The starting design is an antibody Fv, made of a heavy chain (HC) and a light chain (LC), that sits against the mostly helical N-terminal region of 4-carboxymuconolactone decarboxylase from Actinomycetes.

Target sequence: MNDRLALGLARQAELAGPDDRRRDTYARVARIAPDLPRLAIEFAWGDIHRRPGLDAARRELVVLGALIALGGVHAQIESHLDSALNAGLSPGELVEAIMQALPYAGFPRVFAAMDLACDVFERRGVVPARPPDMKE

Starting design: VH: QVQLVQSGAEVKKPGSSVKVSCKASGGDFRVYAYHWVRQAPGQGLEWMGEIITVMKRLDYNQRFKGRVTITADESTSTAYMELSSLRSEDTAVYYCARGLSPFQPAKLGIWGQGTLVTVSS VL: DIVMTQTPLSLSVTPGQPASISCRSSQSLLKSEGYTYLHWYLQKPGQSPQLLIYEASKRASGVPDRFSGSGSGTDFTLKISRVEAEDVGVYYCMQAVKSPYTFGQGTKLEIK

The two are predicted to dock like this:
Amino acid sequence: MNDRLALGLARQAELAGPDDRRRDTYARVARIAPDLPRLAIEFAWGDIHRRPGLDAARRELVVLGALIALGGVHAQIESHLDSALNAGLSPGELVEAIMQALPYAGFPRVFAAMDLACDVFERRGVVPARPPDMKE
Amino acid sequence: QVQLVQSGAEVKKPGSSVKVSCKASGGDFRVYAYHWVRQAPGQGLEWMGEIITVMKRLDYNQRFKGRVTITADESTSTAYMELSSLRSEDTAVYYCARGLSPFQPAKLGIWGQGTLVTVSS
Amino acid sequence: DIVMTQTPLSLSVTPGQPASISCRSSQSLLKSEGYTYLHWYLQKPGQSPQLLIYEASKRASGVPDRFSGSGSGTDFTLKISRVEAEDVGVYYCMQAVKSPYTFGQGTKLEIK
């Protein structure tokens, strides 16, 4: 029996809310490429995300940085913003994580990610703490 | 082949409990959703709840939540449904069913043979 | 709860003739990415239900091509192009969008 799928599903479920839209995408993709969602769950969640040397919250920060820099992956950024909140990161910490990508990913990608963060925060009914104004 | 084999028919008195088992063969028991659906004589199908062990998902139809308990034993690949405080209207065939894939847990492609529970004094 | 309403509740058909069963939901069954989680089951006399059509229009493995499903949103139809004796039983639609999952009342198909 293949434990990688079970372990990947368990890890993903720990960080997914009841409204996780990834499952709908996986179901749709599995109709034409059944191995792709399985491999994503087994490898990304089961093999890598479960490694003991870094906690889930820090792993989500790294994932978000990579996805923002990749660009054009709005659904994945949104899903991982949800996972990051579920891993215990605050909305303010997520804003700072997105800001940290700016020198390396550029304004267009960072604005897109910040816009997605607004959507996620509104949907979850959360707000970031008021950050200090750097000029003041 | 994936099969679901249920425990045998039971006759129960009002106020008692019944526990129906559903043994799964084939596939990884942990990753699939196991559902319980009942059918009173001459009546339609009624969803009672589901369990997915690897995801720690347990979901009940609210009309049964106070009386139904769904559990699973991964070591024997067996799902269970226990209905307490039985009444005569609980007389029904109780089915277990499995989702066809981990990604389509409510597409019930595999069904057990059904377990008749008769509640009479 | 999402209410599923089937019509007719009973249908008597001459062999070789078409049959059509309607299923309506009280809420849209459209989920993200355009998928509709509406499934059809057939329960033959004395048997467990069996999956017939999934996602409104897709035939389950082993289901003859004389069965077809259509519809979206709230209004769905199961059609049998040429009814055969083995098609006798009760047909149920089921929504799998929102817990609790719910079935239509069933449509009994009989041969004249």
């Amino acid at each position: 029996m293949n434990d990688r799928l079970a372990l990947g599903l368990a890890r993903q479920a720990e960080l997914a809310g009841p409204d996780d839209r990834r499952r709908d995408t996986y179901a749709r993709v599995a109709r034409i490429a059944p191995d792709l969602p399985r491999l994503a769950i087994e490898f990304a969640w089961g093999d890598i995300h479960r490694r003991p040397g870094l906690d889930a919250a820090r792993r989500e920060l790294v994932v978000l940085g990579a996805l923002i820099a990749l660009g054009g992956v709005h659904a994945q950024i949104e899903s991982h913003l949800d996972s990051a909140l579920n891993a215990g990161l605050s909305p303010g910490e997520l804003v700072e994580a997105i800001m940290q990508a700016l020198p390396y990913a550029g304004f267009p990608r960072v604005f897109a990610a910040m816009d997605l963060a607004c959507d996620v925060f509104e949907r979850r009914g959360v707000v970031p703490a008021r950050p200090p104004d750097m000029k003041e | 082949q994936v099969q679901l084999v249920q425990s045998g028919a039971e006759v129960k008195k009002p106020g008692s409990s019944v526990k129906v088992s559903c043994k799964a063969s084939g596939g990884d028991f942990r990753v699939y959703a196991y559902h319980w659906v009942r059918q009173a004589p001459g009546q339609g199908l009624e969803w009672m709840g589901e369990i997915i062990t690897v995801m720690k998902r347990l979901d009940y139809n609210q009309r049964f939540k106070g009386r139904v308990t769904i559990t699973a034993d991964e070591s024997t690949s067996t799902a269970y449904m226990e209905l307490s405080s039985l009444r005569s209207e609980d007389t029904a065939v109780y089915y277990c069913a499995r989702g066809l894939s981990p990604f389509q847990p409510a597409k019930l492609g595999i069904w057990g043979q059904g377990t008749l529970v008769t509640v009479s004094s | 709860d999402i209410v599923m309403t089937q019509t007719p509740l009973s249908l008597s058909v001459t062999p070789g003739q078409p049959a059509s069963i309607s299923c309506r939901s009280s809420q849209s069954l459209l989920k993200s990415e355009g998928y509709t989680y509406l499934h059809w089951y057939l329960q033959k006399p004395g048997q467990s239900p069996q999956l017939l059509i999934y996602e409104a229009s897709k035939r389950a493995s082993g289901v003859p091509d004389r069965f077809s499903g259509s519809g979206s949103g709230t209004d769905f139809t199961l059609k049998i192009s040429r009814v055969e004796a083995e098609d006798v039983g009760v047909y149920y639609c089921m929504q799998a969008v929102k817990s609790p999952y719910t079935f239509g009342q069933g449509t009994k198909l009989e041969i004249k």

The HC covers a largely nonpolar surface, including target L5, A6, L9, Y26 and I41, while the LC faces the charged target residues D24, R28 and R31. Numbering runs sequentially along each chain, without an antibody numbering scheme. All structures and outcomes here are computed, not measured. Each mutant is made from, and compared with, the best design so far, called the reference.

HC D28, in CDR-H1, rests against target M1. Does predicted binding rise after HC D28L? No, it falls. The mutant has no reliable modelled pose, so its contacts offer no explanation. This spot by the target's N-terminus may be too exposed to suit a greasy leucine.

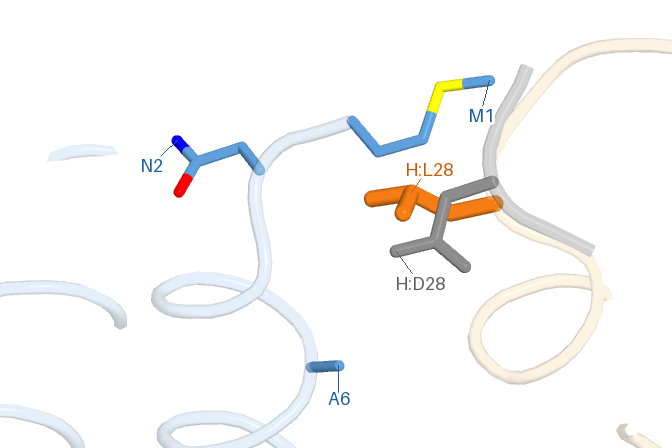
HC D28L near target M1, N2 and A6, with the old side chain gray, the new one orange and target residues blue. Here and below, any dashes link polar atoms that lie close in one sampled model; only those that persist from model to model count as bonds in the text.

Next door, HC F29 makes no consistent contact with the target. Would HC F29E make the binder better? Probably not; it looks worse, and its placement on the target becomes uncertain. A phenylalanine here commonly points inward to support CDR-H1, so a charged replacement could unsettle the loop.

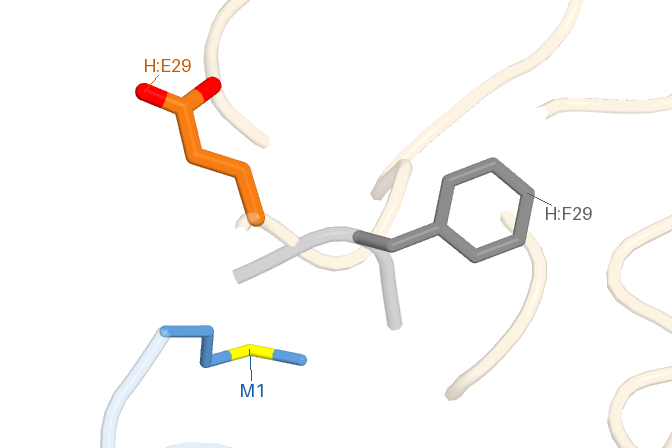
HC F29E, shown with target M1.

HC V54, in CDR-H2, nestles against target A6, L9 and A10. Does HC V54Q affect binding? It seems to: predicted binding weakens. No dependable pose emerges, but glutamine is longer and more polar than valine, and plausibly fits poorly against this close, nonpolar helix face.

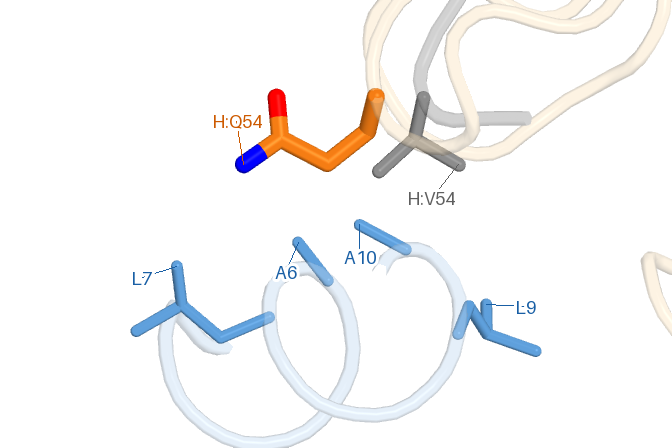
HC V54Q beside target A6, L7, L9 and A10.

LC Y35, in CDR-L1, lies against target R28 and hydrogen-bonds to its backbone. If LC Y35N were the only difference from the reference, would binding stay the same? No, it is predicted to increase. The asparagine touches target D24 and hydrogen-bonds to that backbone instead. Nearby, LC E33 gains contact with target D24 and a salt bridge to target R21. The smaller side chain may let the loop settle more snugly on the helix. This mutant becomes the reference.

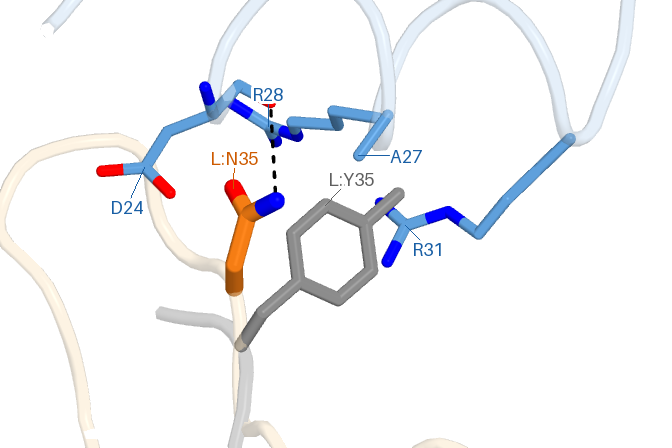
LC Y35N with target D24, A27, R28 and R31.

In the same loop, LC K31 leans on target D24 and forms a salt bridge with it. Does predicted binding rise after LC K31G? No, it drops. Glycine makes no lasting contact, and LC N35 loses its packing against target D24, although LC E33 now reaches target T25. Removing the side chain altogether may leave the loop too flexible.

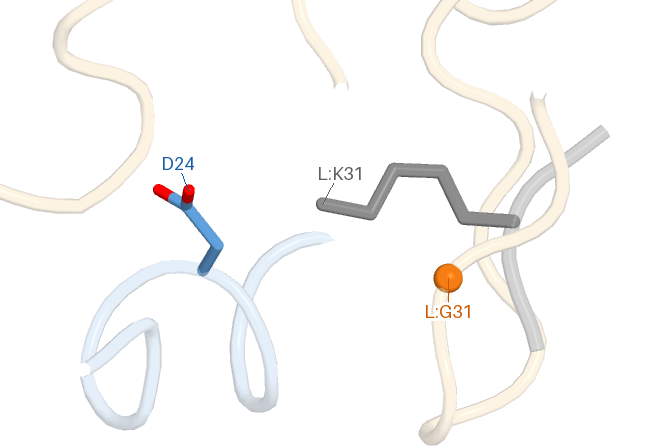
LC K31G opposite target D24.

HC F103, in CDR-H3, sits among target Y26, P37 and I41. Would HC F103K improve the binder? Probably not; it looks far worse. The mutant cannot be placed with confidence. The likely problem is that a hydrophobic patch, well suited to an aromatic ring, offers little to compensate for burying lysine's charge.

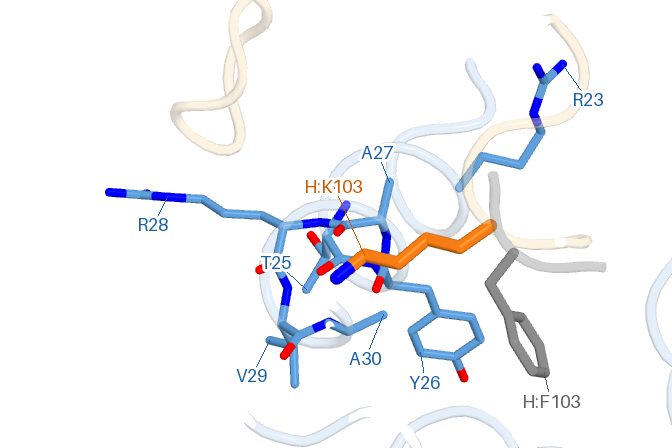
HC F103K laid onto the reference pose, with target residues including Y26, A27 and A30.

LC K31 still pairs with target D24 in the reference. Does LC K31R change how well the antibody binds? It doesn't appear to in the prediction. Arginine keeps both the packing and the salt bridge, though LC E33 loses its bridge to target R21. Either positive side chain seems to serve, and the reference keeps lysine.

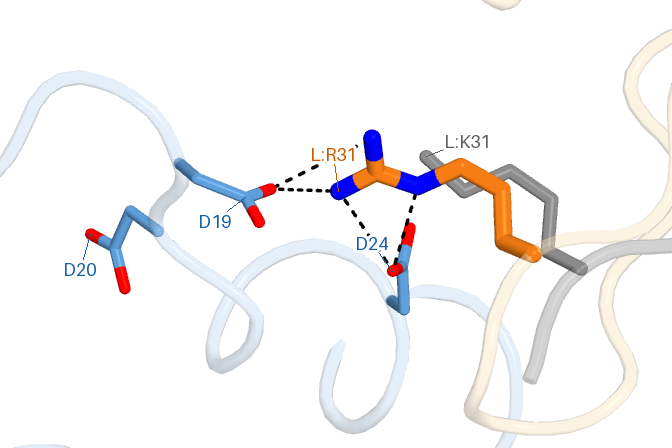
LC K31R near target D19, D20 and D24.

HC M55, in CDR-H2, touches target A13. With HC M55F as the only change, would binding stay the same? No, it is predicted to decrease sharply. There is no trustworthy pose to inspect. Both residues are hydrophobic, which points to shape: methionine can bend along a helix where a broad, rigid ring may not fit.

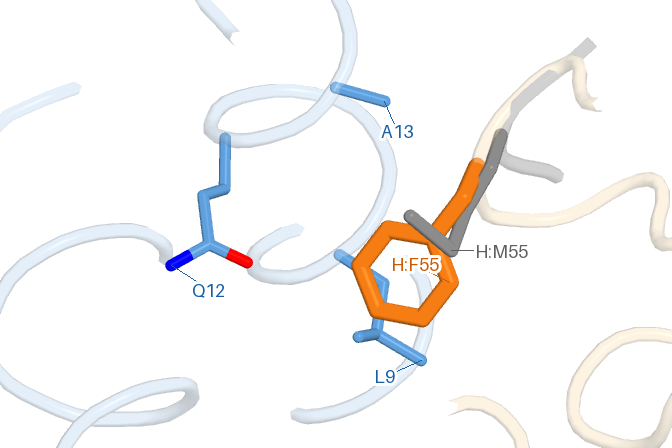
HC M55F laid onto the reference pose, beside target L9, Q12 and A13.

LC E55, in CDR-L2, forms a salt bridge with target R31. Does predicted binding rise after LC E55R? No, it falls steeply, and the modelled complex has no convincing arrangement. Reversing the charge presumably turns attraction into repulsion, in a spot where LC K58 already puts a positive charge near target R31.

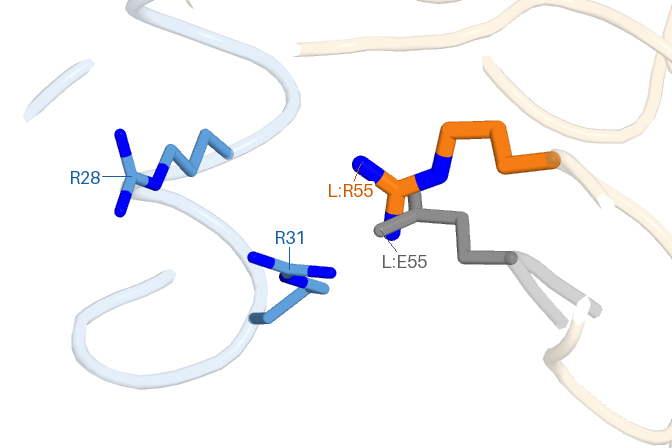
LC E55R facing target R28 and R31.

Back in CDR-H2, HC V54 meets target A6, L9 and A10. Would HC V54A make the binder better? Probably, yes: predicted binding improves. Alanine itself touches only target A6, but HC D28 picks up contact with target M1, and HC R30 with target A6. Taken with the glutamine result, this suggests that a small residue lets the neighbouring CDR-H1 draw closer. The mutation joins LC Y35N in the reference.

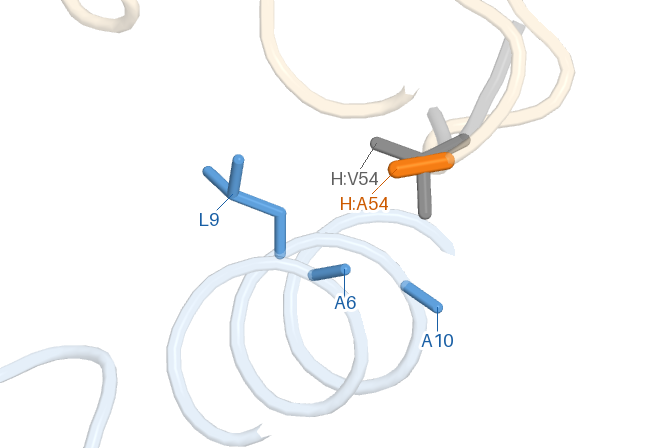
HC V54A beside target A6, L9 and A10.

HC R30, in CDR-H1, now combines that contact at target A6 with a salt bridge to target D3. Does HC R30K affect binding? It seems to: computed binding weakens. Lysine keeps both interactions, so the contacts don't explain the loss. Arginine's flat, branched tip may simply pair better with aspartate.

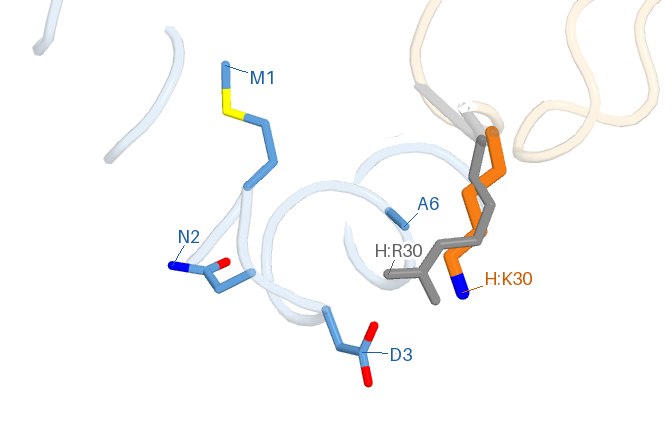
HC R30K with target M1, N2, D3 and A6.

LC K58, in CDR-L2, lies against target R31, which is also positively charged. If LC K58Y were the only difference, would binding hold steady? No, it is expected to increase. Tyrosine stays against target R31 and hydrogen-bonds to it. The framework residue LC Y54 also comes into contact with that arginine, while LC Y37 meets target A27. Relieving the repulsion probably helps, as may offering arginine an aromatic surface. This mutation is carried into the reference too.

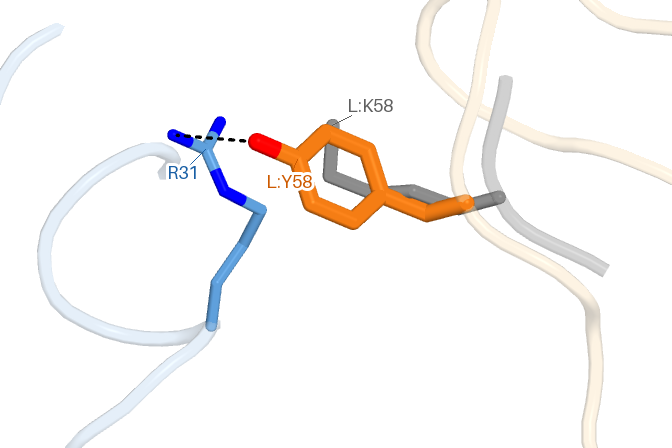
LC K58Y next to target R31.

In this reference, LC K31 retains its packing and salt bridge with target D24. Does predicted binding rise after LC K31A? No, it stays flat, and lysine remains. Alanine only grazes target D24, but LC S32 gains hydrogen bonds to that residue; elsewhere, HC M55 loses touch with target R23. The salt bridge therefore looks replaceable. Glycine's poorer showing may reflect loop flexibility more than lost charge, although it was tested in an earlier reference.

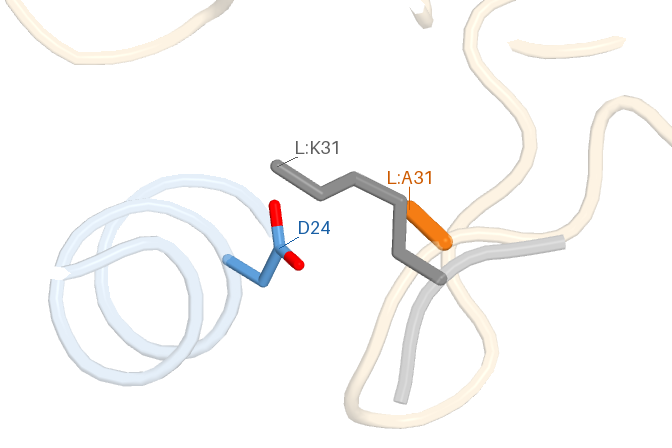
LC K31A opposite target D24.

HC A106, in CDR-H3, has no regular partner on the target. Would HC A106R improve the binder? Probably not; it looks unchanged. Arginine finds no partner either, and LC Y37 loses its contact with target A27. The long side chain may just extend into solvent. It is not kept.

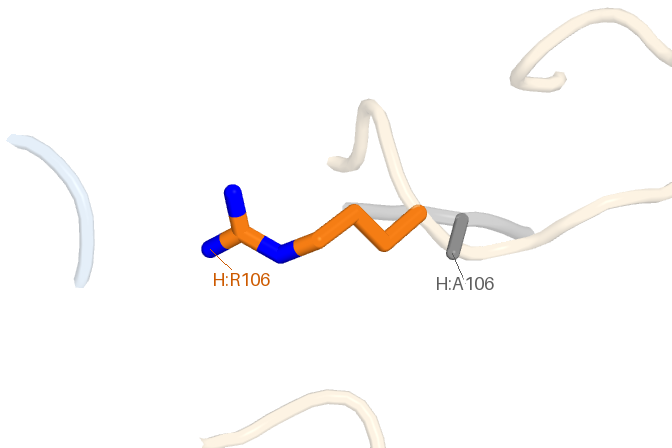
HC A106R, with no target residue close enough to draw.

Also in CDR-H3, HC Q104 rests on target A27 and A30. Does HC Q104S affect binding? Not noticeably, according to the prediction. Serine just brushes target A27, while HC F103 gains contact there and gives up target R38. The neighbouring ring may partly cover for the shorter side chain. The reference keeps glutamine.

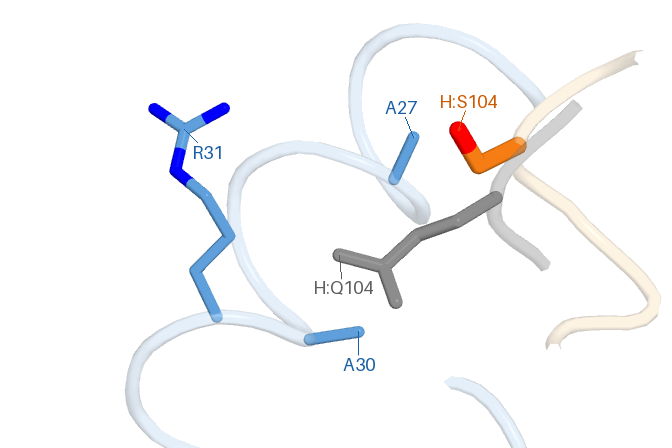
HC Q104S near target A27, A30 and R31.

HC P102, in the same loop, makes only glancing contact with target L5 and R23. If HC P102Y were the only change, would binding remain the same? Yes, it is predicted to stay about level, so proline stays. Tyrosine reaches target L5, L9, R38 and I41 and adds a backbone hydrogen bond to target R23. However, HC F103 loses its packing against target R38, as does LC K31 against target D24. The gains and losses may cancel.

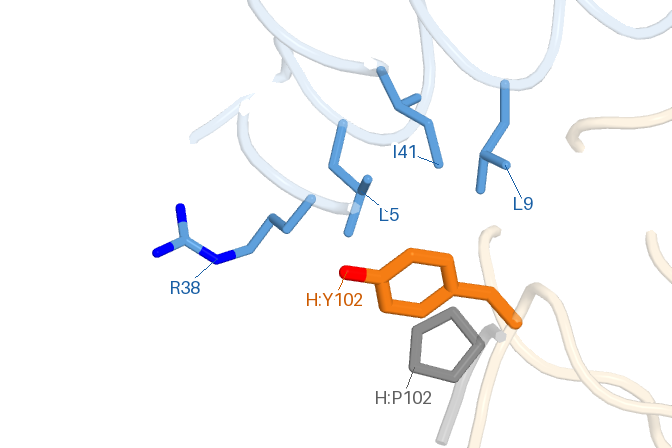
HC P102Y among target L5, L9, R38 and I41.

HC G27, in CDR-H1, skims target M1. Does predicted binding rise after HC G27D? No, it stays about the same. Aspartate makes no persistent contact, which suggests that this position lies at the fringe of the interface. The reference is unchanged.

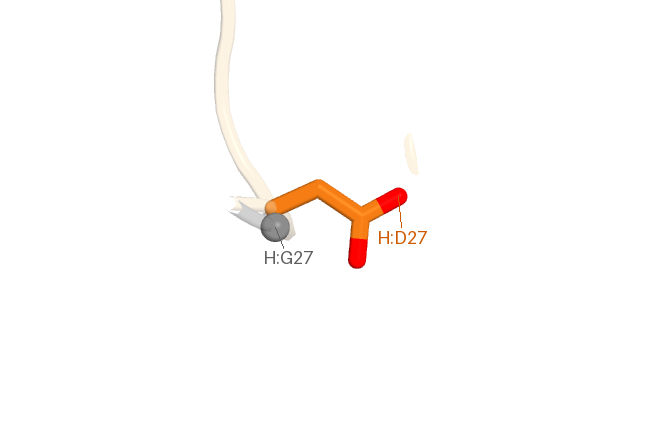
HC G27D, with no target residue near enough to show.

The best design of the series is HC V54A + LC Y35N + LC K58Y. Its predicted binding is far better than that of the starting design, and its interface is modelled with moderate confidence.

Final design: VH: QVQLVQSGAEVKKPGSSVKVSCKASGGDFRVYAYHWVRQAPGQGLEWMGEIITAMKRLDYNQRFKGRVTITADESTSTAYMELSSLRSEDTAVYYCARGLSPFQPAKLGIWGQGTLVTVSS VL: DIVMTQTPLSLSVTPGQPASISCRSSQSLLKSEGNTYLHWYLQKPGQSPQLLIYEASYRASGVPDRFSGSGSGTDFTLKISRVEAEDVGVYYCMQAVKSPYTFGQGTKLEIK

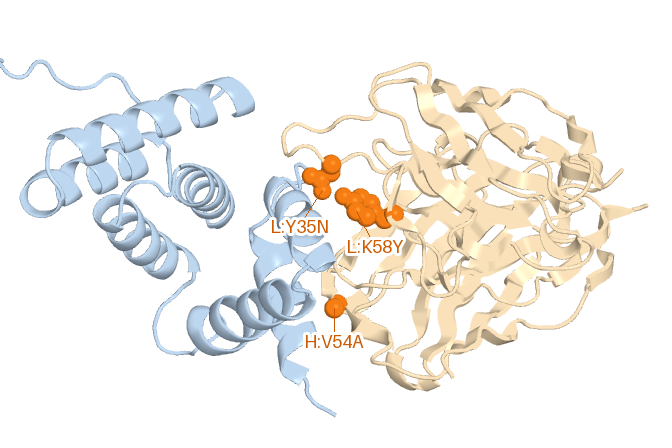
The whole final complex, with the target pale blue, the binder pale orange and the side chains that differ from the start as orange spheres.

So what does this target want from a binder? On its nonpolar surface, the predictions favor hydrophobic side chains of the right size. That means an aromatic ring at HC F103 against target Y26, P37 and I41, a flexible HC M55 by target A13, and a small HC A54 against target A6. HC V31 also covers target L5, A6 and L9, though no mutant tests it. At the edge of this surface, arginine is preferred to lysine at HC 30, opposite target D3.

On the charged surface, the predictions favor an acid at LC 55 and a neutral, hydrogen-bonding aromatic at LC 58, both meeting target R31. Around target D24 they favor a short, polar LC N35, while LC 31 accepts lysine, arginine or alanine.

The changes to avoid, by the same predictions, are positive charge beside target R31, lysine at HC 103, a rigid ring at HC 55, a longer polar residue at HC 54 and glycine at LC 31. HC D28 and F29 are also best left alone, even though the latter has no steady hold on the target. Extra reach is not enough in itself: a larger side chain can touch more of the target and leave predicted binding where it was.